A lone phenylalanine, set in a loop near two prolines, marked the binding site on a putative glutathione-dependent formaldehyde-activating enzyme from Alphaproteobacteria. The site also took in aliphatic residues on several strands and a C-terminal helix rich in isoleucine and glutamate.

Target sequence: METAFTGSCLCGNVQLKSKVMPQITAHCHCDDCRKSSGTGHCTHAALPKEAVEVTGELTRYAKPVDSGNVVTRCFCPTCGSAVYSLNSSMSELIFVRASTVDQPEIIEAQVTVYASRAPSWDEIDKTLPAFPEMPPQGAEKIIEEGASS

Starting minibinder, 94 residues: GEGEEEEEELEELLEEFEELLRELERLLRRARRYRRKGKLSAKQLRAMEVTERMFAYFQAFAGKSFGIEYRLEKLRKIVELFERFLERVEEANQ

Folding the sequences together gives this model.
């Protein structure tokens, strides 16, 4: 089976392989990403869940957000490296932390979200499209609800 | 070869994206008339607001190839759902 890229935590206990290149890679400056990354943002590479195999022991931290979605952040319990996140509103996707990718040059960020929350010491790449907040999650459900009765 | 086929497929996806974006804009123009006339419920106003924000998001990346298959699938779904939404609005105001 062909591997497009690999990733690992700092200590090597957690390993990841992907069959495909990322669909979309984004910088996120939300407060949760700032607090879970060790800098002012995370960089997430979005991939289909079924394309990514993860091995090794992970700790999971699930946190609900205001919209009712749950974001689960997965990290190595030995070295603390954040490895990926899951979002219940996008259940088909896995969000691999770009920092774990063993071939870092494959990462090309395309967008910044929650740009309005970036601290002054974590400069935003002005060559990328930036959204002050996130595009609305759950849009499909909200539109469907508007059409019912 | 393979490179030519991939480039032709990309061009087709980009063209479909643009066409759907124009369609979403047309649907939004029709829906805005009802909003201006005060004919939308609170749920319908929320659906419009969300759709306007999704339109701005899609428009910001018009012509970009990254994640085009994923973005196109999302745009197709939004257009489909908003078209049904607008049909319901129009039926209720006949």
């Amino acid at each position: 089976m062909e591997t497009a890229f690999t990733g690992s935590c700092l200590c090597g206990n957690v390993q990841l392989k992907s069959k495909v290149m990322p669909q979309i890679t984004a910088h996120c400056h939300c407060d949760d990403c700032r607090k879970s990354s060790g800098t002012g943002h995370c960089t997430h590479a979005a991939l289909p869940k079924e394309a990514v195999e993860v091995t090794g022991e992970l700790t999971r931290y699930a946190k609900p957000v205001d919209s009712g979605n749950v974001v689960t952040r997965c990290f190595c319990p030995t070295c603390g490296s954040a490895v990926y996140s899951l979002n219940s509103s996008m259940s088909e996707l896995i969000f691999v932390r770009a920092s774990t990718v063993d071939q870092p040059e494959i990462i090309e960020a395309q967008v910044t979200v929650y740009a309005s929350r970036a601290p002054s010491w974590d400069e935003i790449d002005k060559t990328l499209p930036a959204f002050p907040e996130m595009p609305p999650q759950g849009a499909e459900k909200i539109i469907e609800e508007g059409a019912s009765s | 070869g393979e490179g030519e086929e991939e480039e032709e497929e990309l061009e087709e996806l980009l063209e479909e994206f643009e066409e759907l974006l124009r369609e979403l804009e047309r649907l939004l123009r029709r829906a805005r008339r009802y909003r201006r006339k005060g004919k939308l419920s609170a749920k319908q106003l929320r659906a419009m607001e969300v759709t306007e924000r999704m339109f701005a998001y899609f428009q910001a990346f018009a012509g970009k190839s990254f994640g085009i298959e994923y973005r196109l699938e999302k745009l197709r779904k939004i257009v489909e759902l908003f078209e049904r939404f607008l049909e319901r609005v129009e039926e209720a105001n006949q």

The binder's second helix lay across the target from Phe131 and Pro135 to Ile142. The following loop met target Gln23, Ile24 and Gln110, and the third helix followed the target's terminal helix from Glu140 to Ala147. All structures and effects described here were computed, and none was confirmed by experiment. Each mutant was made from, and compared with, the best design so far, termed the incumbent.

## Mutant 1: positions 53 and 57

Glutamine in place of Arg53, with tryptophan in place of Tyr57, had a positive predicted effect, and both were kept. Position 53 still rested against target Pro136. The tryptophan retained the tyrosine's contacts with target Phe131 and Pro135 and added Val111 and Val113, while binder Lys74 gained a salt bridge to target Glu92. The larger ring plausibly filled this nonpolar patch better, although its contribution was not isolated.

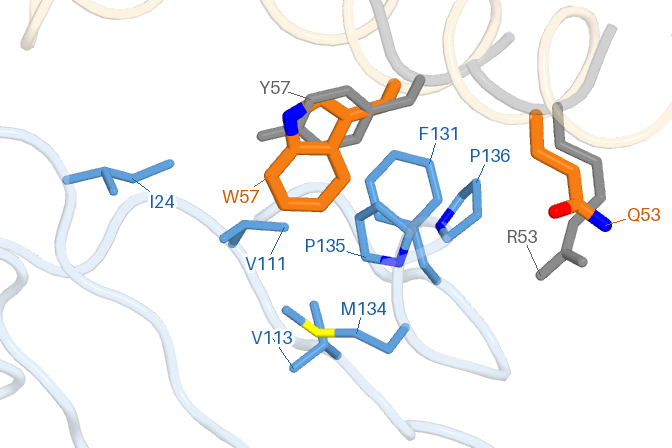
Tryptophan in place of Tyr57 and glutamine in place of Arg53 near target Val111, Phe131 and Pro136, with old side chains gray, new ones orange and target residues blue. These views use one predicted model apiece and draw its polar contacts as dashes; the text goes by what most predictions agree on, which may be fewer bonds.

## Mutant 2: positions 57 and 78

With histidine in place of Trp57 and tyrosine in place of Ile78, the predicted effect was strongly negative. The mutant could not be placed reliably on the target, so its contacts were unknown. Histidine may have been too small and polar for the patch around target Phe131, or tyrosine too bulky beside target Ile143.

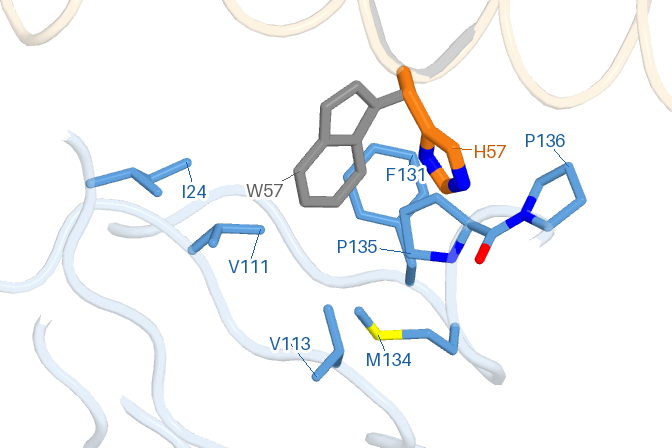
Histidine in place of Trp57, superimposed on the incumbent's pose, near target Val111, Val113, Phe131 and Pro135.

## Mutant 3: position 78

Threonine in place of Ile78 was neutral in the prediction and was not adopted. Isoleucine had leaned on target Ile143, which the smaller threonine only grazed, suggesting that this contact mattered little by itself.

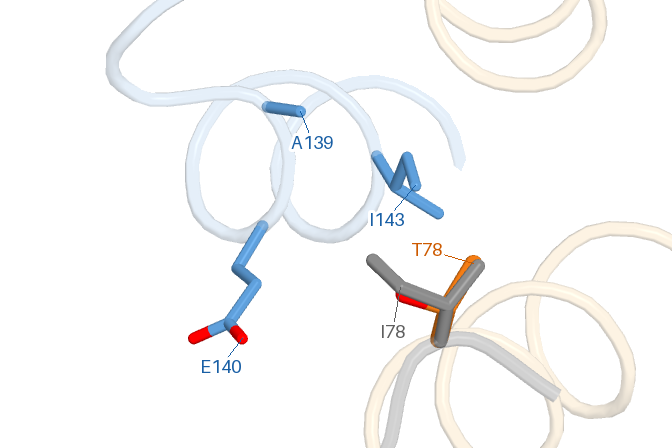
Threonine in place of Ile78 beside target Ala139, Glu140 and Ile143.

## Mutant 4: positions 50 and 82

Leucine in place of Val50 and tryptophan in place of Phe82 produced a large negative predicted effect. The valine had nestled among target Pro136, Ala139 and Ile142, and the phenylalanine had brushed target Ile143. No trustworthy arrangement emerged for the mutant, so crowding by the larger side chains remained a conjecture.

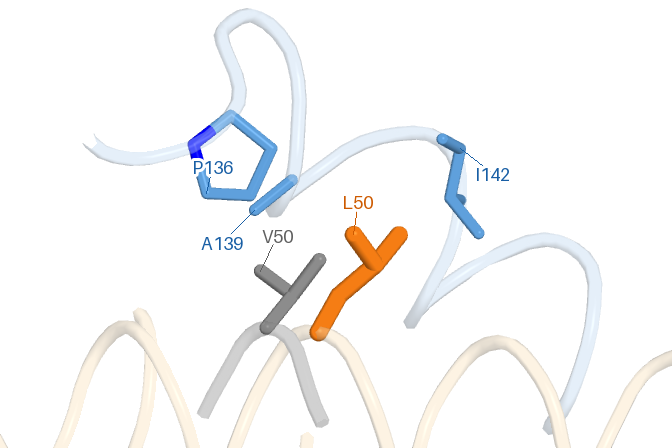
Leucine in place of Val50, with target Pro136, Ala139 and Ile142.

## Mutant 5: positions 66 and 70

For tyrosine in place of Phe66 and valine in place of Tyr70, the predicted effect was negative. Position 66 exchanged target Ile24 for Pro22, and position 70 kept target Gln23 but lost Leu93. The salt bridge from binder Lys74 to target Glu92 also disappeared. Poorer coverage of the two aliphatic residues was a possible cause, implicating either substitution.

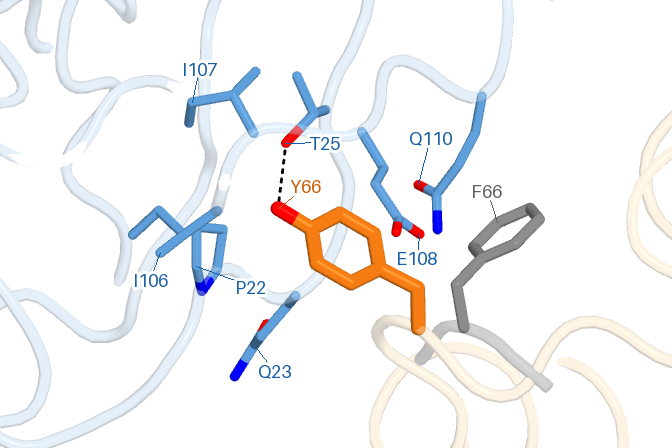
Tyrosine in place of Phe66 near target Pro22, Gln23 and Gln110.

## Mutant 6: position 88

Lysine in place of Arg88 had no appreciable predicted effect, and the incumbent stood. Both long, basic side chains lay against target Ala147, whose methyl group presumably did little to distinguish them.

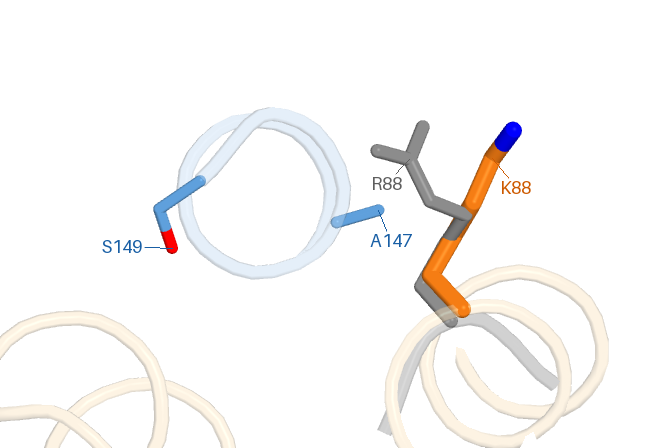
Lysine in place of Arg88 beside target Ala147 and Ser149.

## Mutant 7: positions 43 and 60

Alanine in place of Lys43 and isoleucine in place of Ala60 gave a positive predicted effect, making this mutant the incumbent. Position 43 stayed at the fringe, near target Gly146. Whereas Ala60 had reached only target Phe131, isoleucine also covered Val111 and Pro129. Binder Phe61 gave up those two residues and, along with binder Lys64, met target Ile24. Fuller nonpolar packing around Phe131 was a reasonable explanation, though the substitutions were not separated.

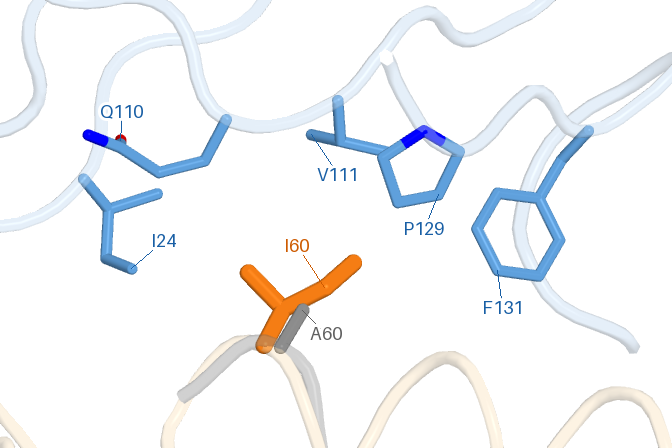
Isoleucine in place of Ala60 near target Val111, Pro129 and Phe131, with the previous binder superimposed on the new pose.

## Mutant 8: position 65

The predicted effect of alanine in place of Ser65 was negligible, so serine remained. Its glancing contact with target Gln23 was lost, apparently at little cost.

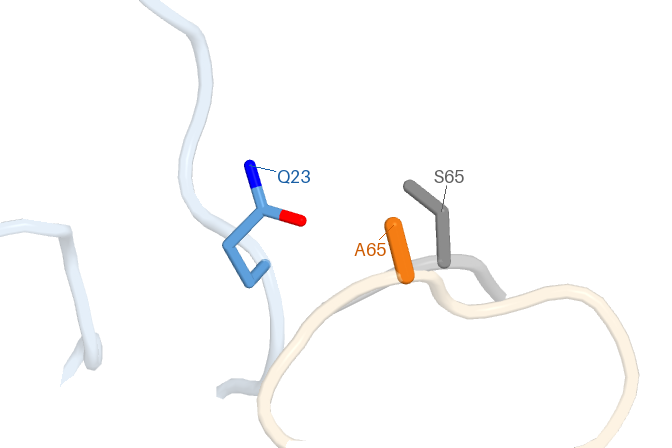
Alanine in place of Ser65 near target Gln23.

## Mutant 9: positions 66 and 85

Serine in place of Phe66, paired with tyrosine in place of Phe85, had a sharply negative predicted effect. In the incumbent, Phe66 had lain against target Gln23, Ala46 and Leu93 and made a backbone hydrogen bond to Gln23. Serine held no consistent contact, whereas the new tyrosine still covered target Gly146 and Ala147. Loss of the loop's hydrophobic anchor therefore seemed the likelier cause.

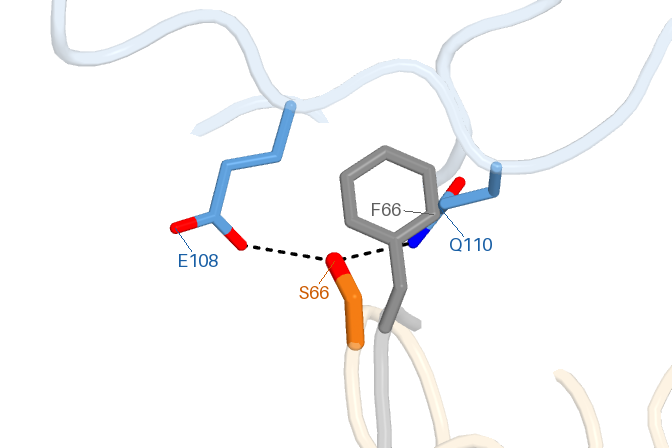
Serine in place of Phe66 near target Glu108 and Gln110, with the incumbent superimposed on the new pose.

## Mutant 10: position 66

Isoleucine in place of Phe66 had a positive predicted effect and was carried forward. It preserved the backbone hydrogen bond and the contacts with target Gln23, Ala46 and Leu93, and added Leu47. As the sole substitution, it accounted for the gain, perhaps because a branched aliphatic chain fitted among these strand residues better than a flat ring.

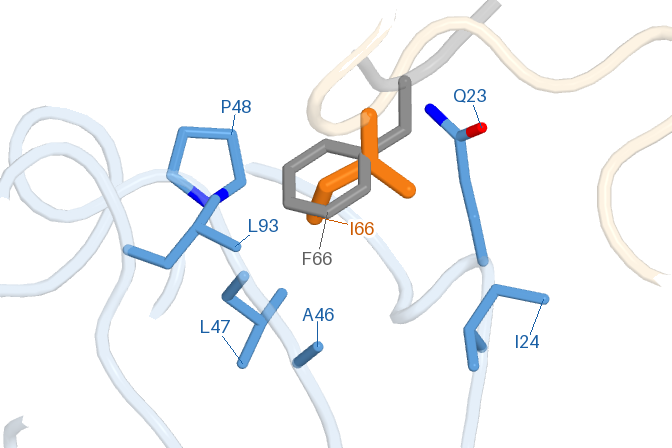
Isoleucine in place of Phe66 among target Gln23, Ala46, Leu47 and Leu93.

## Mutant 11: position 55

Glutamate in place of Phe55 left the prediction essentially unchanged and was not retained. Neither residue engaged the target consistently, which probably explained why so different a side chain was tolerated.

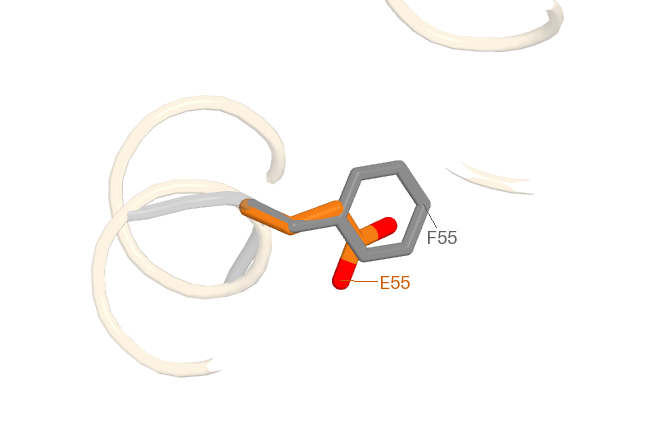
Glutamate in place of Phe55, with no target residue near enough to be drawn.

## Mutant 12: positions 64 and 81

With glutamate in place of Lys64 and phenylalanine in place of Leu81, the predicted effect was markedly negative. The glutamate stayed against target Gln23 and Ile24 and added a hydrogen bond to Gln110. The phenylalanine kept target Glu140 and Ile143 but lost Glu144, and binder Trp57 parted from target Met134. Since binder Ile78 and Phe82 gained packing, the contacts did not readily explain so large a decline.

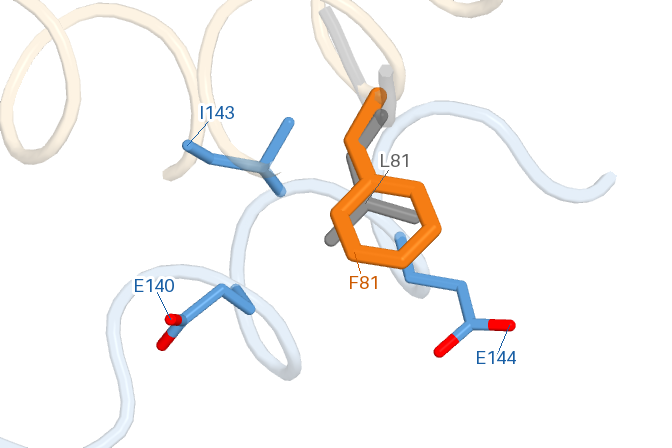
Phenylalanine in place of Leu81 beside target Glu140, Ile143 and Glu144.

## Mutant 13: positions 66 and 85

Glutamine in place of Ile66 and tyrosine in place of Phe85 were strongly negative in predicted effect. Position 66 left target Gln23, Ala46, Leu47 and Leu93 and hydrogen-bonded to Gln110 instead, while position 85 kept its partners. Polar bonds appeared to be a poor exchange for nonpolar packing. However, Tyr85 had also accompanied serine at position 66, so a penalty from its hydroxyl could not be excluded.

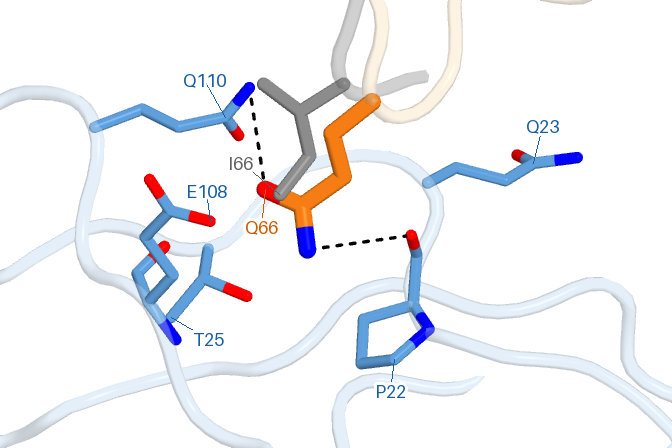
Glutamine in place of Ile66 near target Gln23, Glu108 and Gln110, with the incumbent superimposed on the new pose.

## Mutant 14: positions 74 and 75

Tryptophan in place of Lys74 and histidine in place of Leu75 yielded a positive predicted effect, and both entered the incumbent. Position 74 traded a salt bridge with target Glu140 for contact with Pro136, from which binder Val50 and Gln53 withdrew. Binder Lys77 took over the salt bridge, and binder Ile66 added target Ile24 and Pro48. Aromatic rings pack well against proline, which may explain the gain. Position 75 had no stable target contact before or after, but could have acted indirectly.

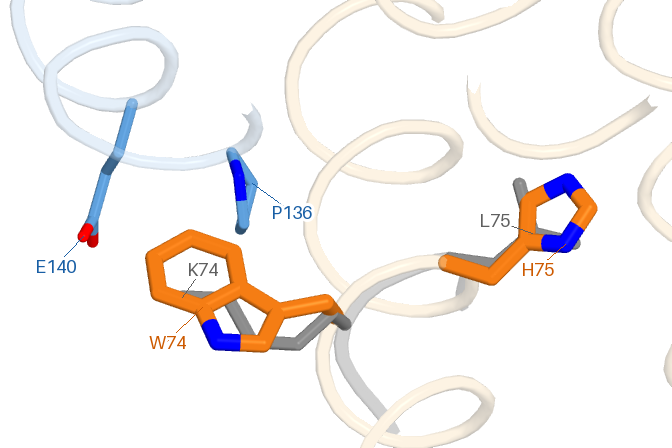
Tryptophan in place of Lys74 and histidine in place of Leu75, with target Pro136 and Glu140.

## Mutant 15: positions 47 and 81

The predicted effect of lysine in place of Ala47 and phenylalanine in place of Leu81 was heavily negative. Where alanine had skimmed the target helix, lysine pressed against Ile142 and hydrogen-bonded to Ser149. Position 81 kept target Ile143 but shifted from Glu140 and Glu144 to Gly146, and binder Lys77 lost its salt bridge. Both mutants carrying Phe81 had thus fared badly, suggesting that the ring fitted this helix poorly, though it was never tested alone.

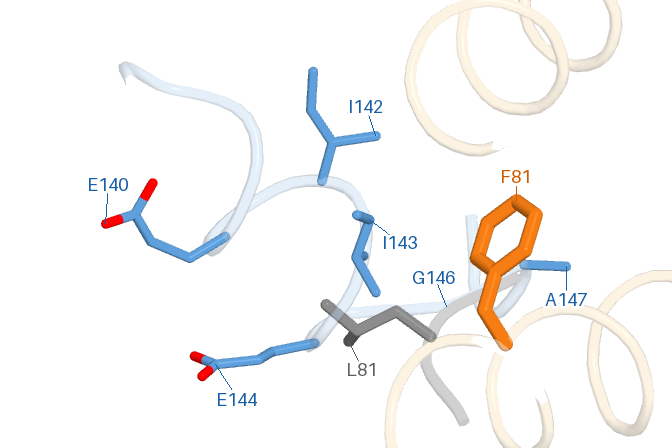
Phenylalanine in place of Leu81 near target Glu140, Ile143, Glu144 and Gly146.

## Mutant 16: positions 66 and 70

Valine in place of Ile66, with phenylalanine in place of Tyr70, had a negative predicted effect, and neither was kept. Valine preserved the backbone hydrogen bond but no longer packed against target Gln23 or Pro48, while position 70 stayed on target Met90. Binder Ile60 and Trp74 also lost target Pro129 and Pro136, respectively. Valine may have underfilled its site, although the missing tyrosine hydroxyl could also have mattered.

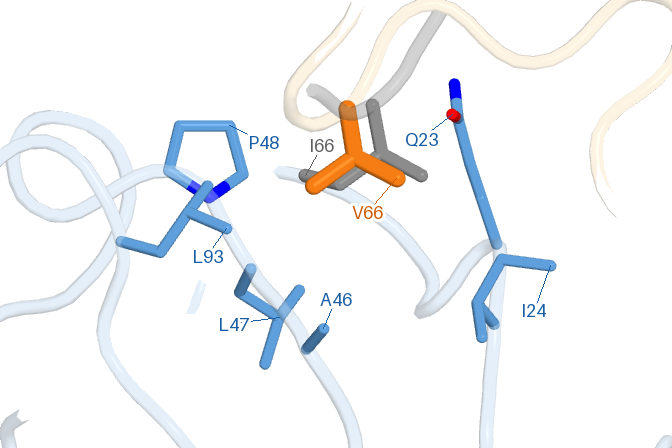
Valine in place of Ile66 among target Gln23, Ile24, Ala46, Leu47, Pro48 and Leu93.

## What the predictions favored

Mutant 14 was the best design overall, with a confidently modelled interface and a large predicted improvement over the start. It carried Ala43, Gln53, Trp57, Ile60, Ile66, Trp74 and His75.

Final sequence: GEGEEEEEELEELLEEFEELLRELERLLRRARRYRRKGKLSAAQLRAMEVTEQMFAWFQIFAGKSIGIEYRLEWHRKIVELFERFLERVEEANQ

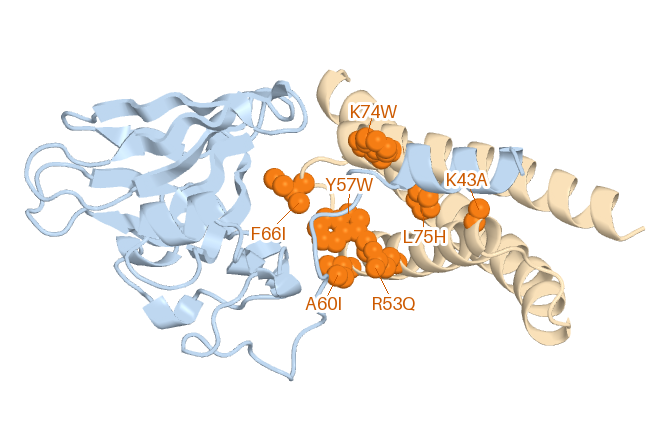
The final complex, with the target pale blue, the binder pale orange and side chains that differ from the start as orange spheres.

The predictions favored broad nonpolar coverage of the target. On the binder's second helix, this meant a large aromatic at position 57 and a branched aliphatic at 60, together covering target Phe131, Val111 and Val113, with Val50 and Met54 against target Ala139. In the loop, they favored isoleucine at 66 against target Ala46, Leu47 and Leu93, the only gain traced to a single substitution. On the third helix, the preferred design set tryptophan at 74 on target Pro136, lysine at 77 opposite Glu140, leucine at 81 against Ile143 and phenylalanine at 85 over Gly146 and Ala147.

Binder positions 55, 65, 78 and 88 each tolerated a substitution without benefit. The choices to avoid, all inferred from paired substitutions, were polar or shorter side chains at 66, histidine at 57 with tyrosine at 78, and added bulk at 50, 81 or 82, facing the target's terminal helix. New hydrogen bonds to target Gln110 or Ser149 did not rescue the predicted binding of the mutants that formed them.